A binder for this site on a helix-turn-helix transcriptional regulator from Pseudomonadota faces a mixed surface. Valine, leucine and proline lie among acidic and basic side chains, beside a loop with exposed backbone, and covering the nonpolar groups risks stripping water from their polar neighbours. The binder here is a nanobody.

Target: MENYSCFALDRTFAALSEPTRRTILNQLVRGQEVTVTELARHLPIKLPTVLKHLNVLTQAGLVEREKRGRTVRVRLTPDPLKEAADWLTRYEGFWTQSLDRLTEIAEAREDAKRSSERKSPPKARGRS

Starting nanobody: EVQLVESGGGLVQAGGSLRLSCVASGIDSESYFQAWYRQPPGNERDWVATILFRSTFYADSVKGRFTVSRDNAKNTLYLQMNSLEPEDTATYYCWDQKHRIWGQGTLVTVSS

None of these designs has been made or assayed, so all structures and outcomes are computed. Numbering is sequential along each chain and follows no antibody scheme. Each trial makes substitutions in the working design, the best nanobody so far, and is judged against it.

## Trial 1

Problem. Binder F33 lies against target V29, G31 and L76, and binder F57 against V29. Binder Q97 touches G31 and hydrogen-bonds to target R75 and the L76 backbone. What does F33→I + F57→Y + Q97→N do?

Solution. The set is predicted to be neutral and is not kept. I33 touches target L76 and P78, while N97 retains the L76 bond. Binder positions 33, 50 and 57 all lose V29, perhaps offset by new contacts with target R30 and D79.

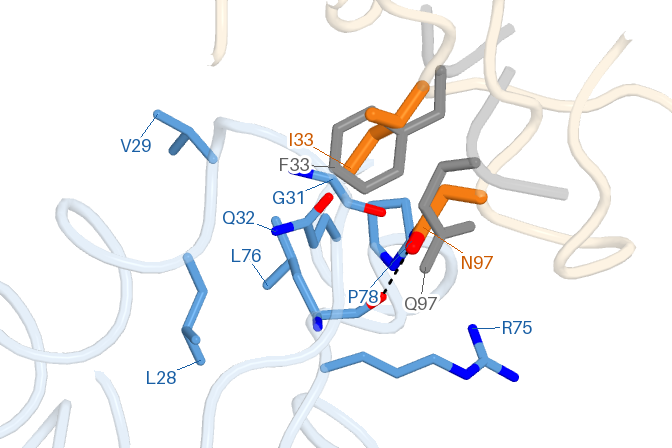
F33→I and Q97→N near target V29, G31, R75, L76 and P78, with old side chains gray, new ones orange and target residues blue. Throughout, dashed lines are the polar contacts of just the one model drawn; the text follows the consensus of the predictions, so the two can differ.

## Trial 2

Problem. Binder F33 covers target V29, G31 and L76, and binder F53 meets target P78 and K82. Binder R100 pairs with target E33 beside R68 and R75. How does F33→S + F53→W + R100→Y fare?

Solution. Predicted binding is much weaker, and no reliable complex emerges. Serine may leave a nonpolar patch uncovered, but the three effects cannot be separated.

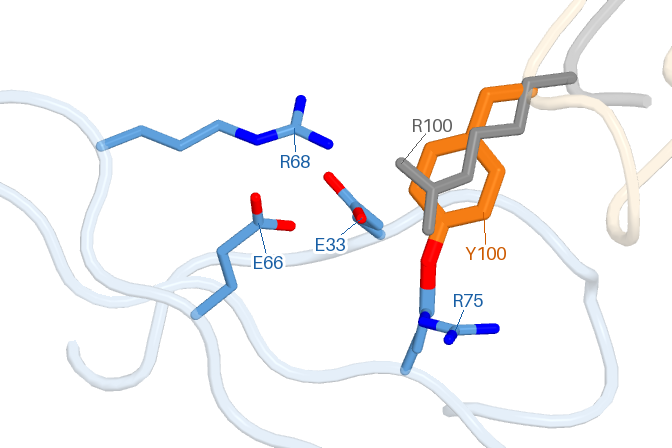
R100→Y beside target E33, E66, R68 and R75.

## Trial 3

Problem. In the binder's CDR2 loop, T50 and F57 touch target V29, T50 also bonds to its backbone, and L52 rests on target P78. What follows from T50→S + L52→F + F57→Y?

Solution. The variant is predicted to bind worse, and its placement is uncertain. Each substitution is chemically modest, but together they may distort the surface fitting V29 and P78.

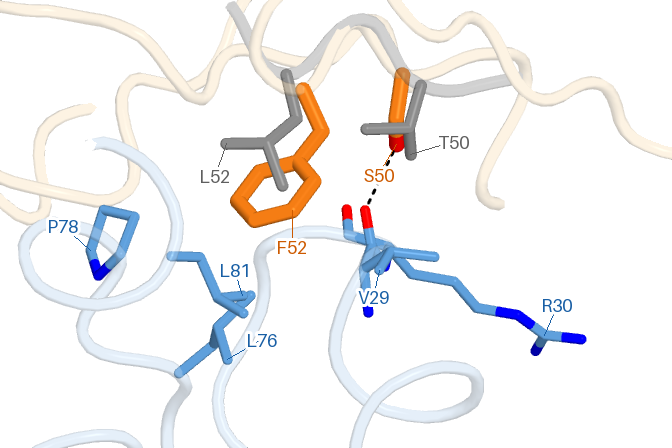
L52→F and T50→S near target V29, R30, L76 and P78.

## Trial 4

Problem. Binder F33, in CDR1, sits against target V29, G31 and L76. What does adding a hydroxyl through F33→Y do?

Solution. Predicted binding is about the same, so phenylalanine stays. Y33 hydrogen-bonds to the backbone of target L28, V29 and G31, while binder Q97 loses its bond to target R75. The new bonds may only repay that loss and the cost of shedding water.

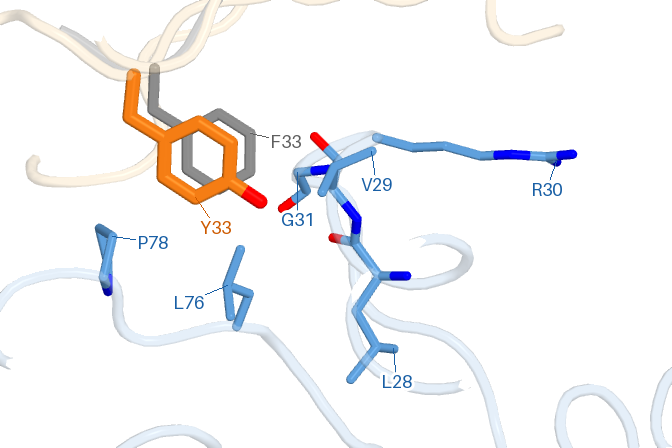
F33→Y among target L28, V29, G31, L76 and P78.

## Trial 5

Problem. Binder L52 and F57 touch target P78 and V29 respectively, and binder R100 forms a salt bridge with target E33. What is the effect of L52→F + F57→M + R100→Y?

Solution. By the model, this nanobody is less likely to bind, and its contacts cannot be trusted. L52→F also appears in trial 3, which makes it a suspect without isolating it.

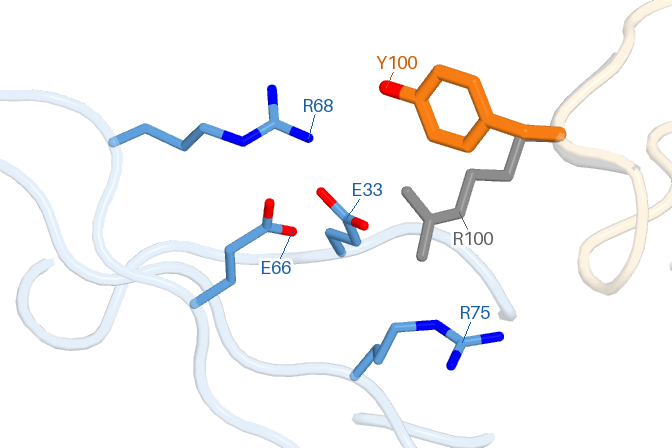
R100→Y, laid onto the working design's pose, near target E33, R68 and R75.

## Trial 6

Problem. Binder Y32 hydrogen-bonds to target D79. Binder L52 and F53 share target P78, with F53 also reaching K82. What happens with Y32→S + L52→I + F53→T?

Solution. The combination is predicted to be strongly deleterious and yields no dependable pose. Removing two rings while reshaping the leucine may leave too little packing around P78.

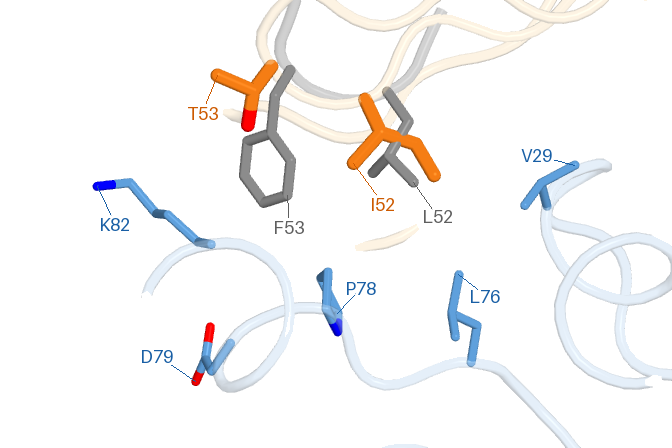
L52→I and F53→T near target L76, P78, D79 and K82.

## Trial 7

Problem. Binder F33 and T50 both contact target V29, while binder L52 contacts target P78. How does F33→Y + T50→N + L52→Y compare?

Solution. It is predicted to bind far worse, with no clear placement. Since F33→Y alone is neutral, the cause probably involves the more polar asparagine, the bulkier residue 52, or their combination with Y33.

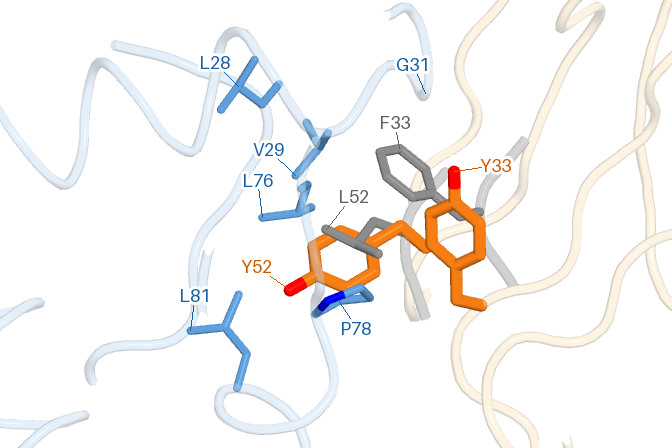
F33→Y and L52→Y near target V29, G31, L76, P78 and L81.

## Trial 8

Problem. Binder Y32 bonds to target D79, and binder F33 and T50 flank target V29. What does Y32→H + F33→L + T50→Y do?

Solution. These substitutions are predicted to impair binding severely, leaving the geometry unresolved. Tyrosine may be too large where threonine approaches the V29 backbone, though its effect is not isolated.

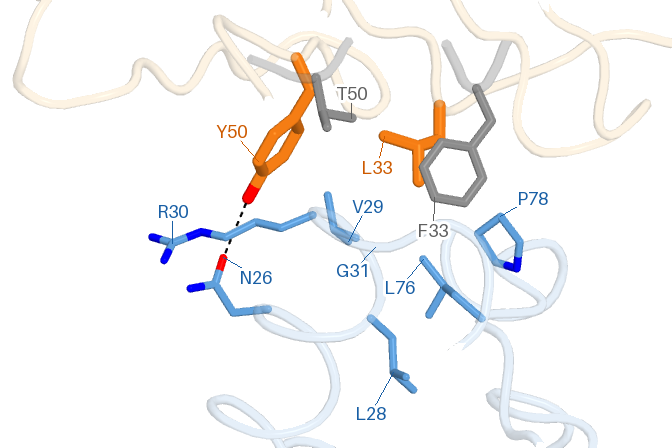
F33→L and T50→Y near target N26, V29, R30 and G31.

## Trial 9

Problem. Binder R100, in CDR3, pairs with target E33 but lies near the positive charges of target R68 and R75. What comes of R100→Q?

Solution. The substitution is predicted to be neutral and is set aside. Q100 only grazes target G31 and R75. Removing the charge plausibly cancels attraction and repulsion in similar measure.

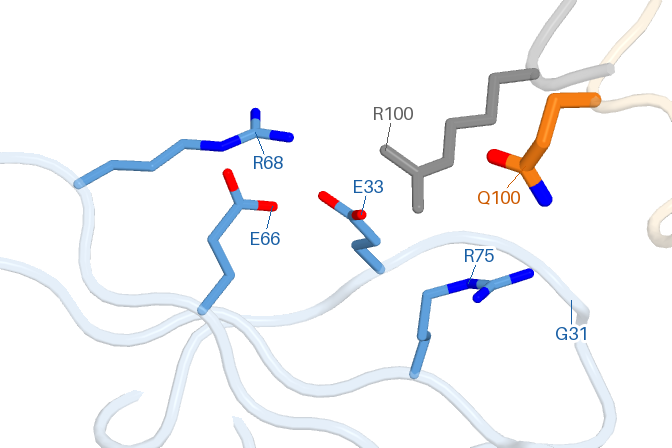
R100→Q near target G31, E33, R68 and R75.

## Trial 10

Problem. The ring of binder F53 leans on target P78 and K82. How does F53→D change matters?

Solution. Predicted binding hardly changes, and the working design stands. D53 makes no lasting contact, even with the oppositely charged K82, which suggests that the ring contributes little overall.

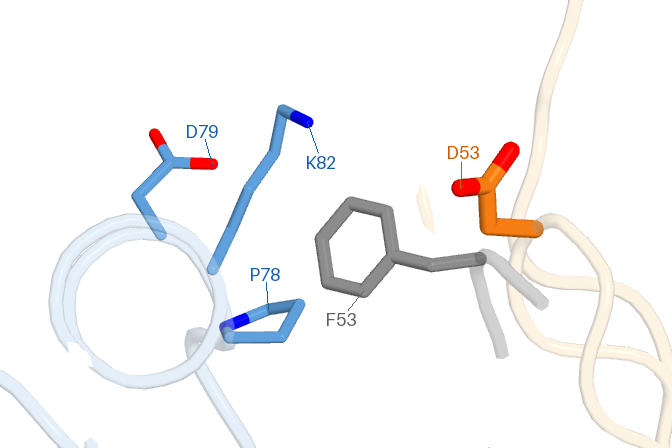
F53→D beside target P78, D79 and K82.

## Trial 11

Problem. Binder Q97 touches target G31 and bonds to target R75 and the L76 backbone. What does Q97→Y do?

Solution. By the model, the variant is about as likely to bind, and it is not adopted. Y97 lies against target T77 and P78 and bonds to D79, while binder T50, F53 and W95 each give up a contact. The exchange appears roughly even.

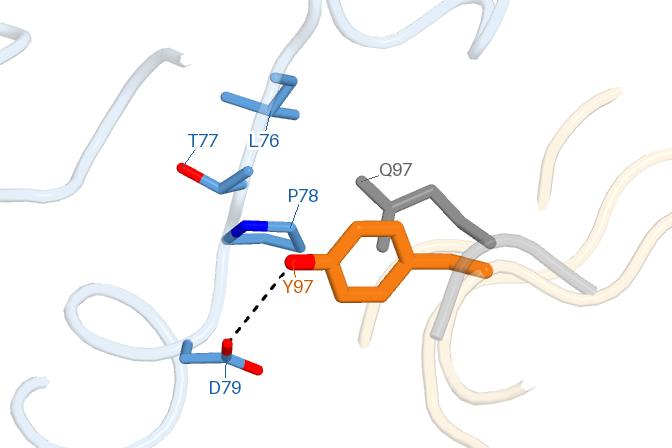
Q97→Y near target L76, T77, P78 and D79, with the old binder laid onto the new pose.

## Trial 12

Problem. Binder W95 covers target G31 and Q32 and hydrogen-bonds to the G31 backbone. What is the result of W95→T?

Solution. The predicted effect is neutral, so tryptophan remains. T95 has no stable partner, but binder Q97 trades its bond with target R75 for one with the target R30 backbone. That alternative hold on the loop may compensate.

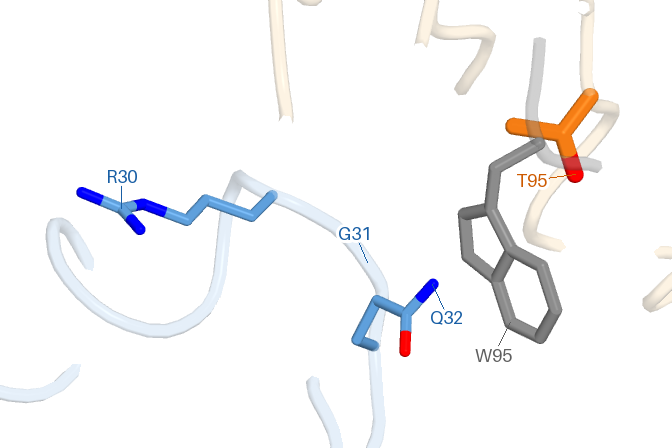
W95→T beside target R30, G31 and Q32.

## Trial 13

Problem. Binder L52 rests on target P78. What happens with the similarly branched aspartate of L52→D?

Solution. Predicted binding is far weaker, and the nanobody has no well-defined position. This single substitution suggests that position 52 occupies a nonpolar spot, where a carboxylate would lose water without gaining a partner.

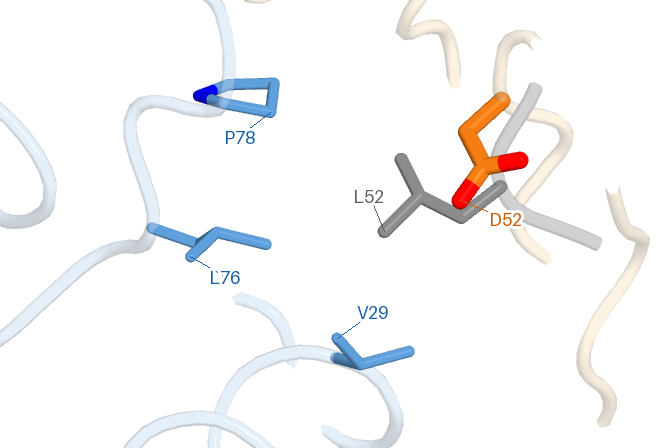
L52→D near target V29, L76 and P78.

## Trial 14

Problem. Binder F53 contacts target P78 and K82. How does F53→P fare?

Solution. Proline is predicted to be highly deleterious, and no trustworthy pose results. Because aspartate is tolerated here, losing the aromatic ring is an unlikely explanation. Proline restricts the backbone and lacks an amide hydrogen, so it may deform CDR2.

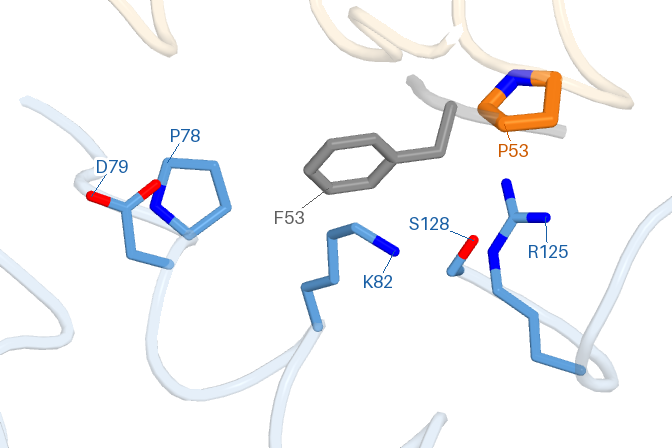
F53→P with target P78, D79, K82, R125 and S128.

## Trial 15

Problem. With binder F53 still against target P78 and K82, what does F53→V do?

Solution. Valine is predicted to improve binding and enters the working design. V53 contacts target L81 and K82, binder L52 also reaches L81, and binder R54 gains a hydrogen bond to target T89. A compact nonpolar side chain seems to let CDR2 settle along this helix.

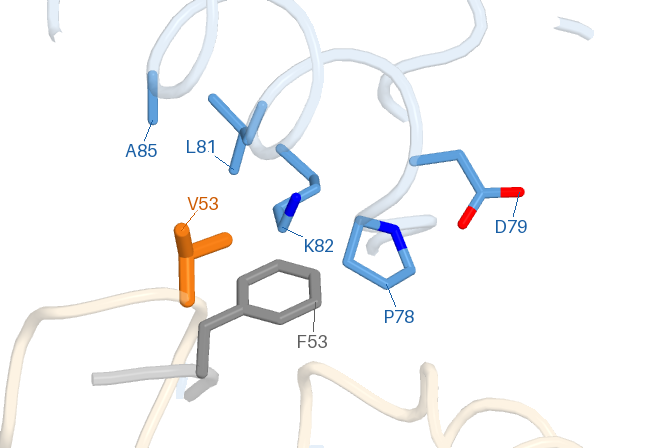
F53→V near target P78, L81, K82 and A85.

## Trial 16

Problem. Binder E30, in CDR1, has no persistent contact with the target. What follows from E30→L?

Solution. The variant is predicted to bind better, so L30 is carried forward with V53. Leucine makes no steady contact either, and the contacts do not explain the gain. An effect on loop shape or overall charge is possible.

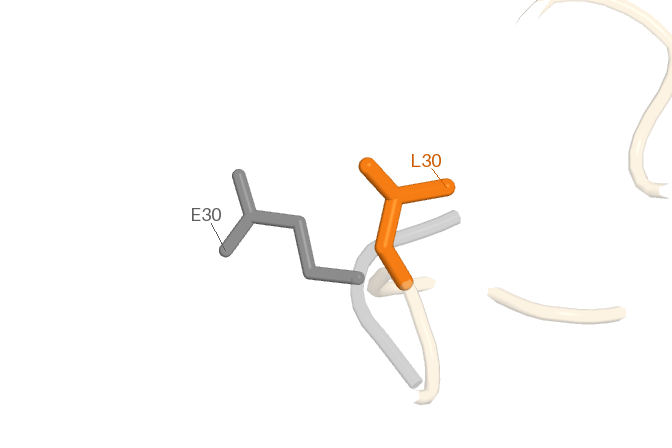
E30→L, with no target residue close enough to draw.

## Trial 17

Problem. In the present working design, binder R100 touches target R75 and lies near target R68. What is the effect of R100→Y alone?

Solution. Predicted binding is weaker, and arginine stays. Y100 touches and hydrogen-bonds to R75, but binder W95 loses its bond to target G31 and its contact with Q32, and binder Q97 leaves G31. Since uncharged glutamine is tolerated in trial 9, the likelier cause is the ring displacing CDR3.

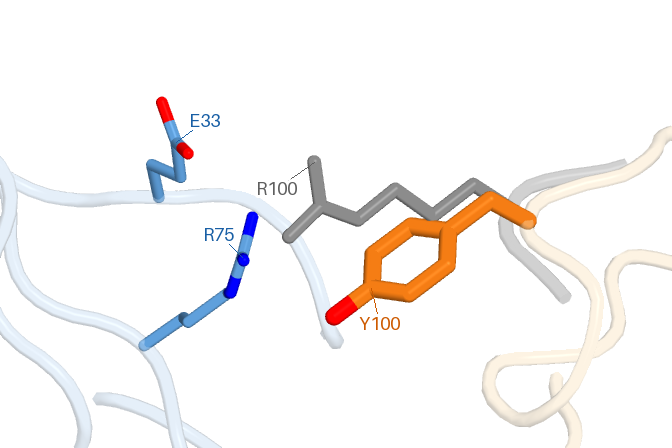
R100→Y beside target E33 and R75.

## Trial 18

Problem. Binder Y32 now touches target K82, binder F33 covers target V29, G31, L76 and P78, and binder Q34 has no regular target contact. What does Y32→L + F33→L + Q34→M do?

Solution. The set is predicted to be beneficial, and all three join the working design. L32 spans target P78, D79 and K82, L33 keeps V29 and G31, and M34 makes no steady contact. Binder L52 regains P78. Better packing around that proline may be responsible, but no single substitution can take the credit.

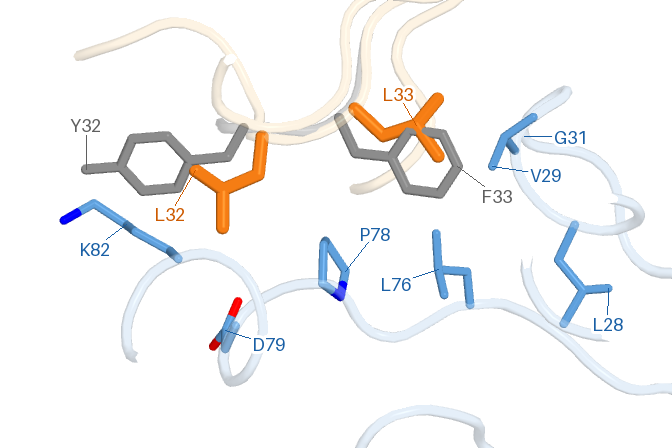
F33→L and Y32→L near target V29, G31, P78, D79 and K82.

## Trial 19

Problem. Binder Q97 touches target G31 and bonds to the target L76 backbone. What does shortening it through Q97→N do?

Solution. The substitution is predicted to impair binding and is dropped. N97 keeps both interactions and adds a backbone hydrogen bond to target R75, while binder L33 gains L76. These contacts do not account for the decline.

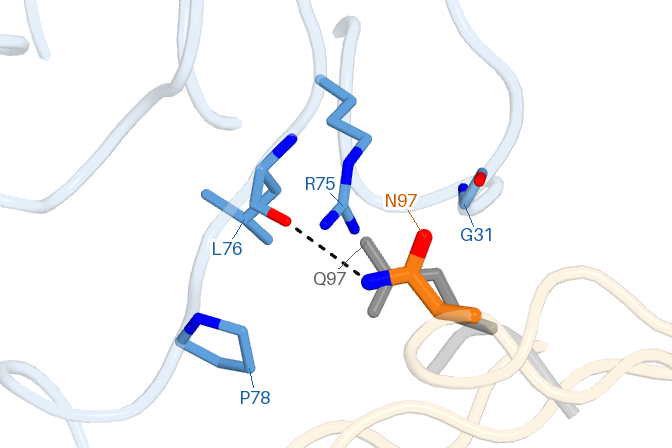
Q97→N near target G31, R75, L76 and P78.

## What the predictions favor

The best design comes from trial 18 and carries E30→L + Y32→L + F33→L + Q34→M + F53→V. It is predicted to bind far better than the starting nanobody, with a confidently modelled interface.

Final nanobody: EVQLVESGGGLVQAGGSLRLSCVASGIDSLSLLMAWYRQPPGNERDWVATILVRSTFYADSVKGRFTVSRDNAKNTLYLQMNSLEPEDTATYYCWDQKHRIWGQGTLVTVSS

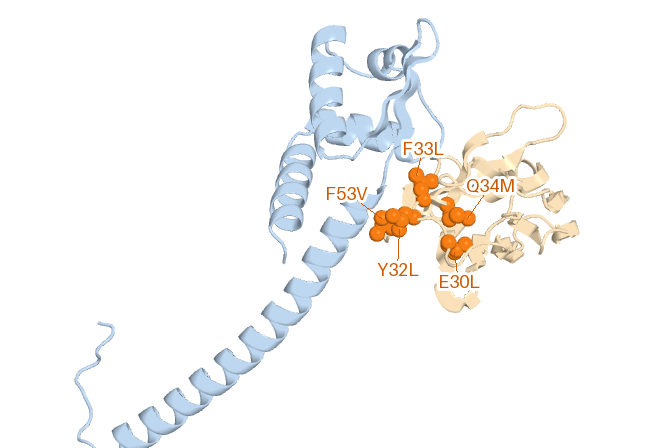
The final complex, with the target pale blue, the binder pale orange and substituted side chains as orange spheres.

The predictions favor moderately sized nonpolar side chains over target V29, L76, P78 and L81, supplied by binder L32, L33, L52 and V53. Leucine at 52 looks especially important, since every variant replacing it is predicted to bind worse, although only aspartate is tried alone. Leucine is also favored at binder position 30, for unclear reasons.

Around this core, binder Y37, T50, W95 and Q97 hydrogen-bond to the target backbone, and binder W47 and F57 cover target R30 and V29. Binder R54 pairs with target D86 and bonds to T89, while binder R100 pairs with target E33. Positions 95, 97 and 100 each tolerate a replacement in the starting design, so their individual contacts appear less essential.

The predictions argue against aspartate at binder position 52, proline at 53 and, in the later designs, tyrosine at 100 or asparagine at 97. With less certainty, they also disfavor aromatic rings at 50 and 52. Overall, they favor a close nonpolar fit more consistently than added hydrogen bonds.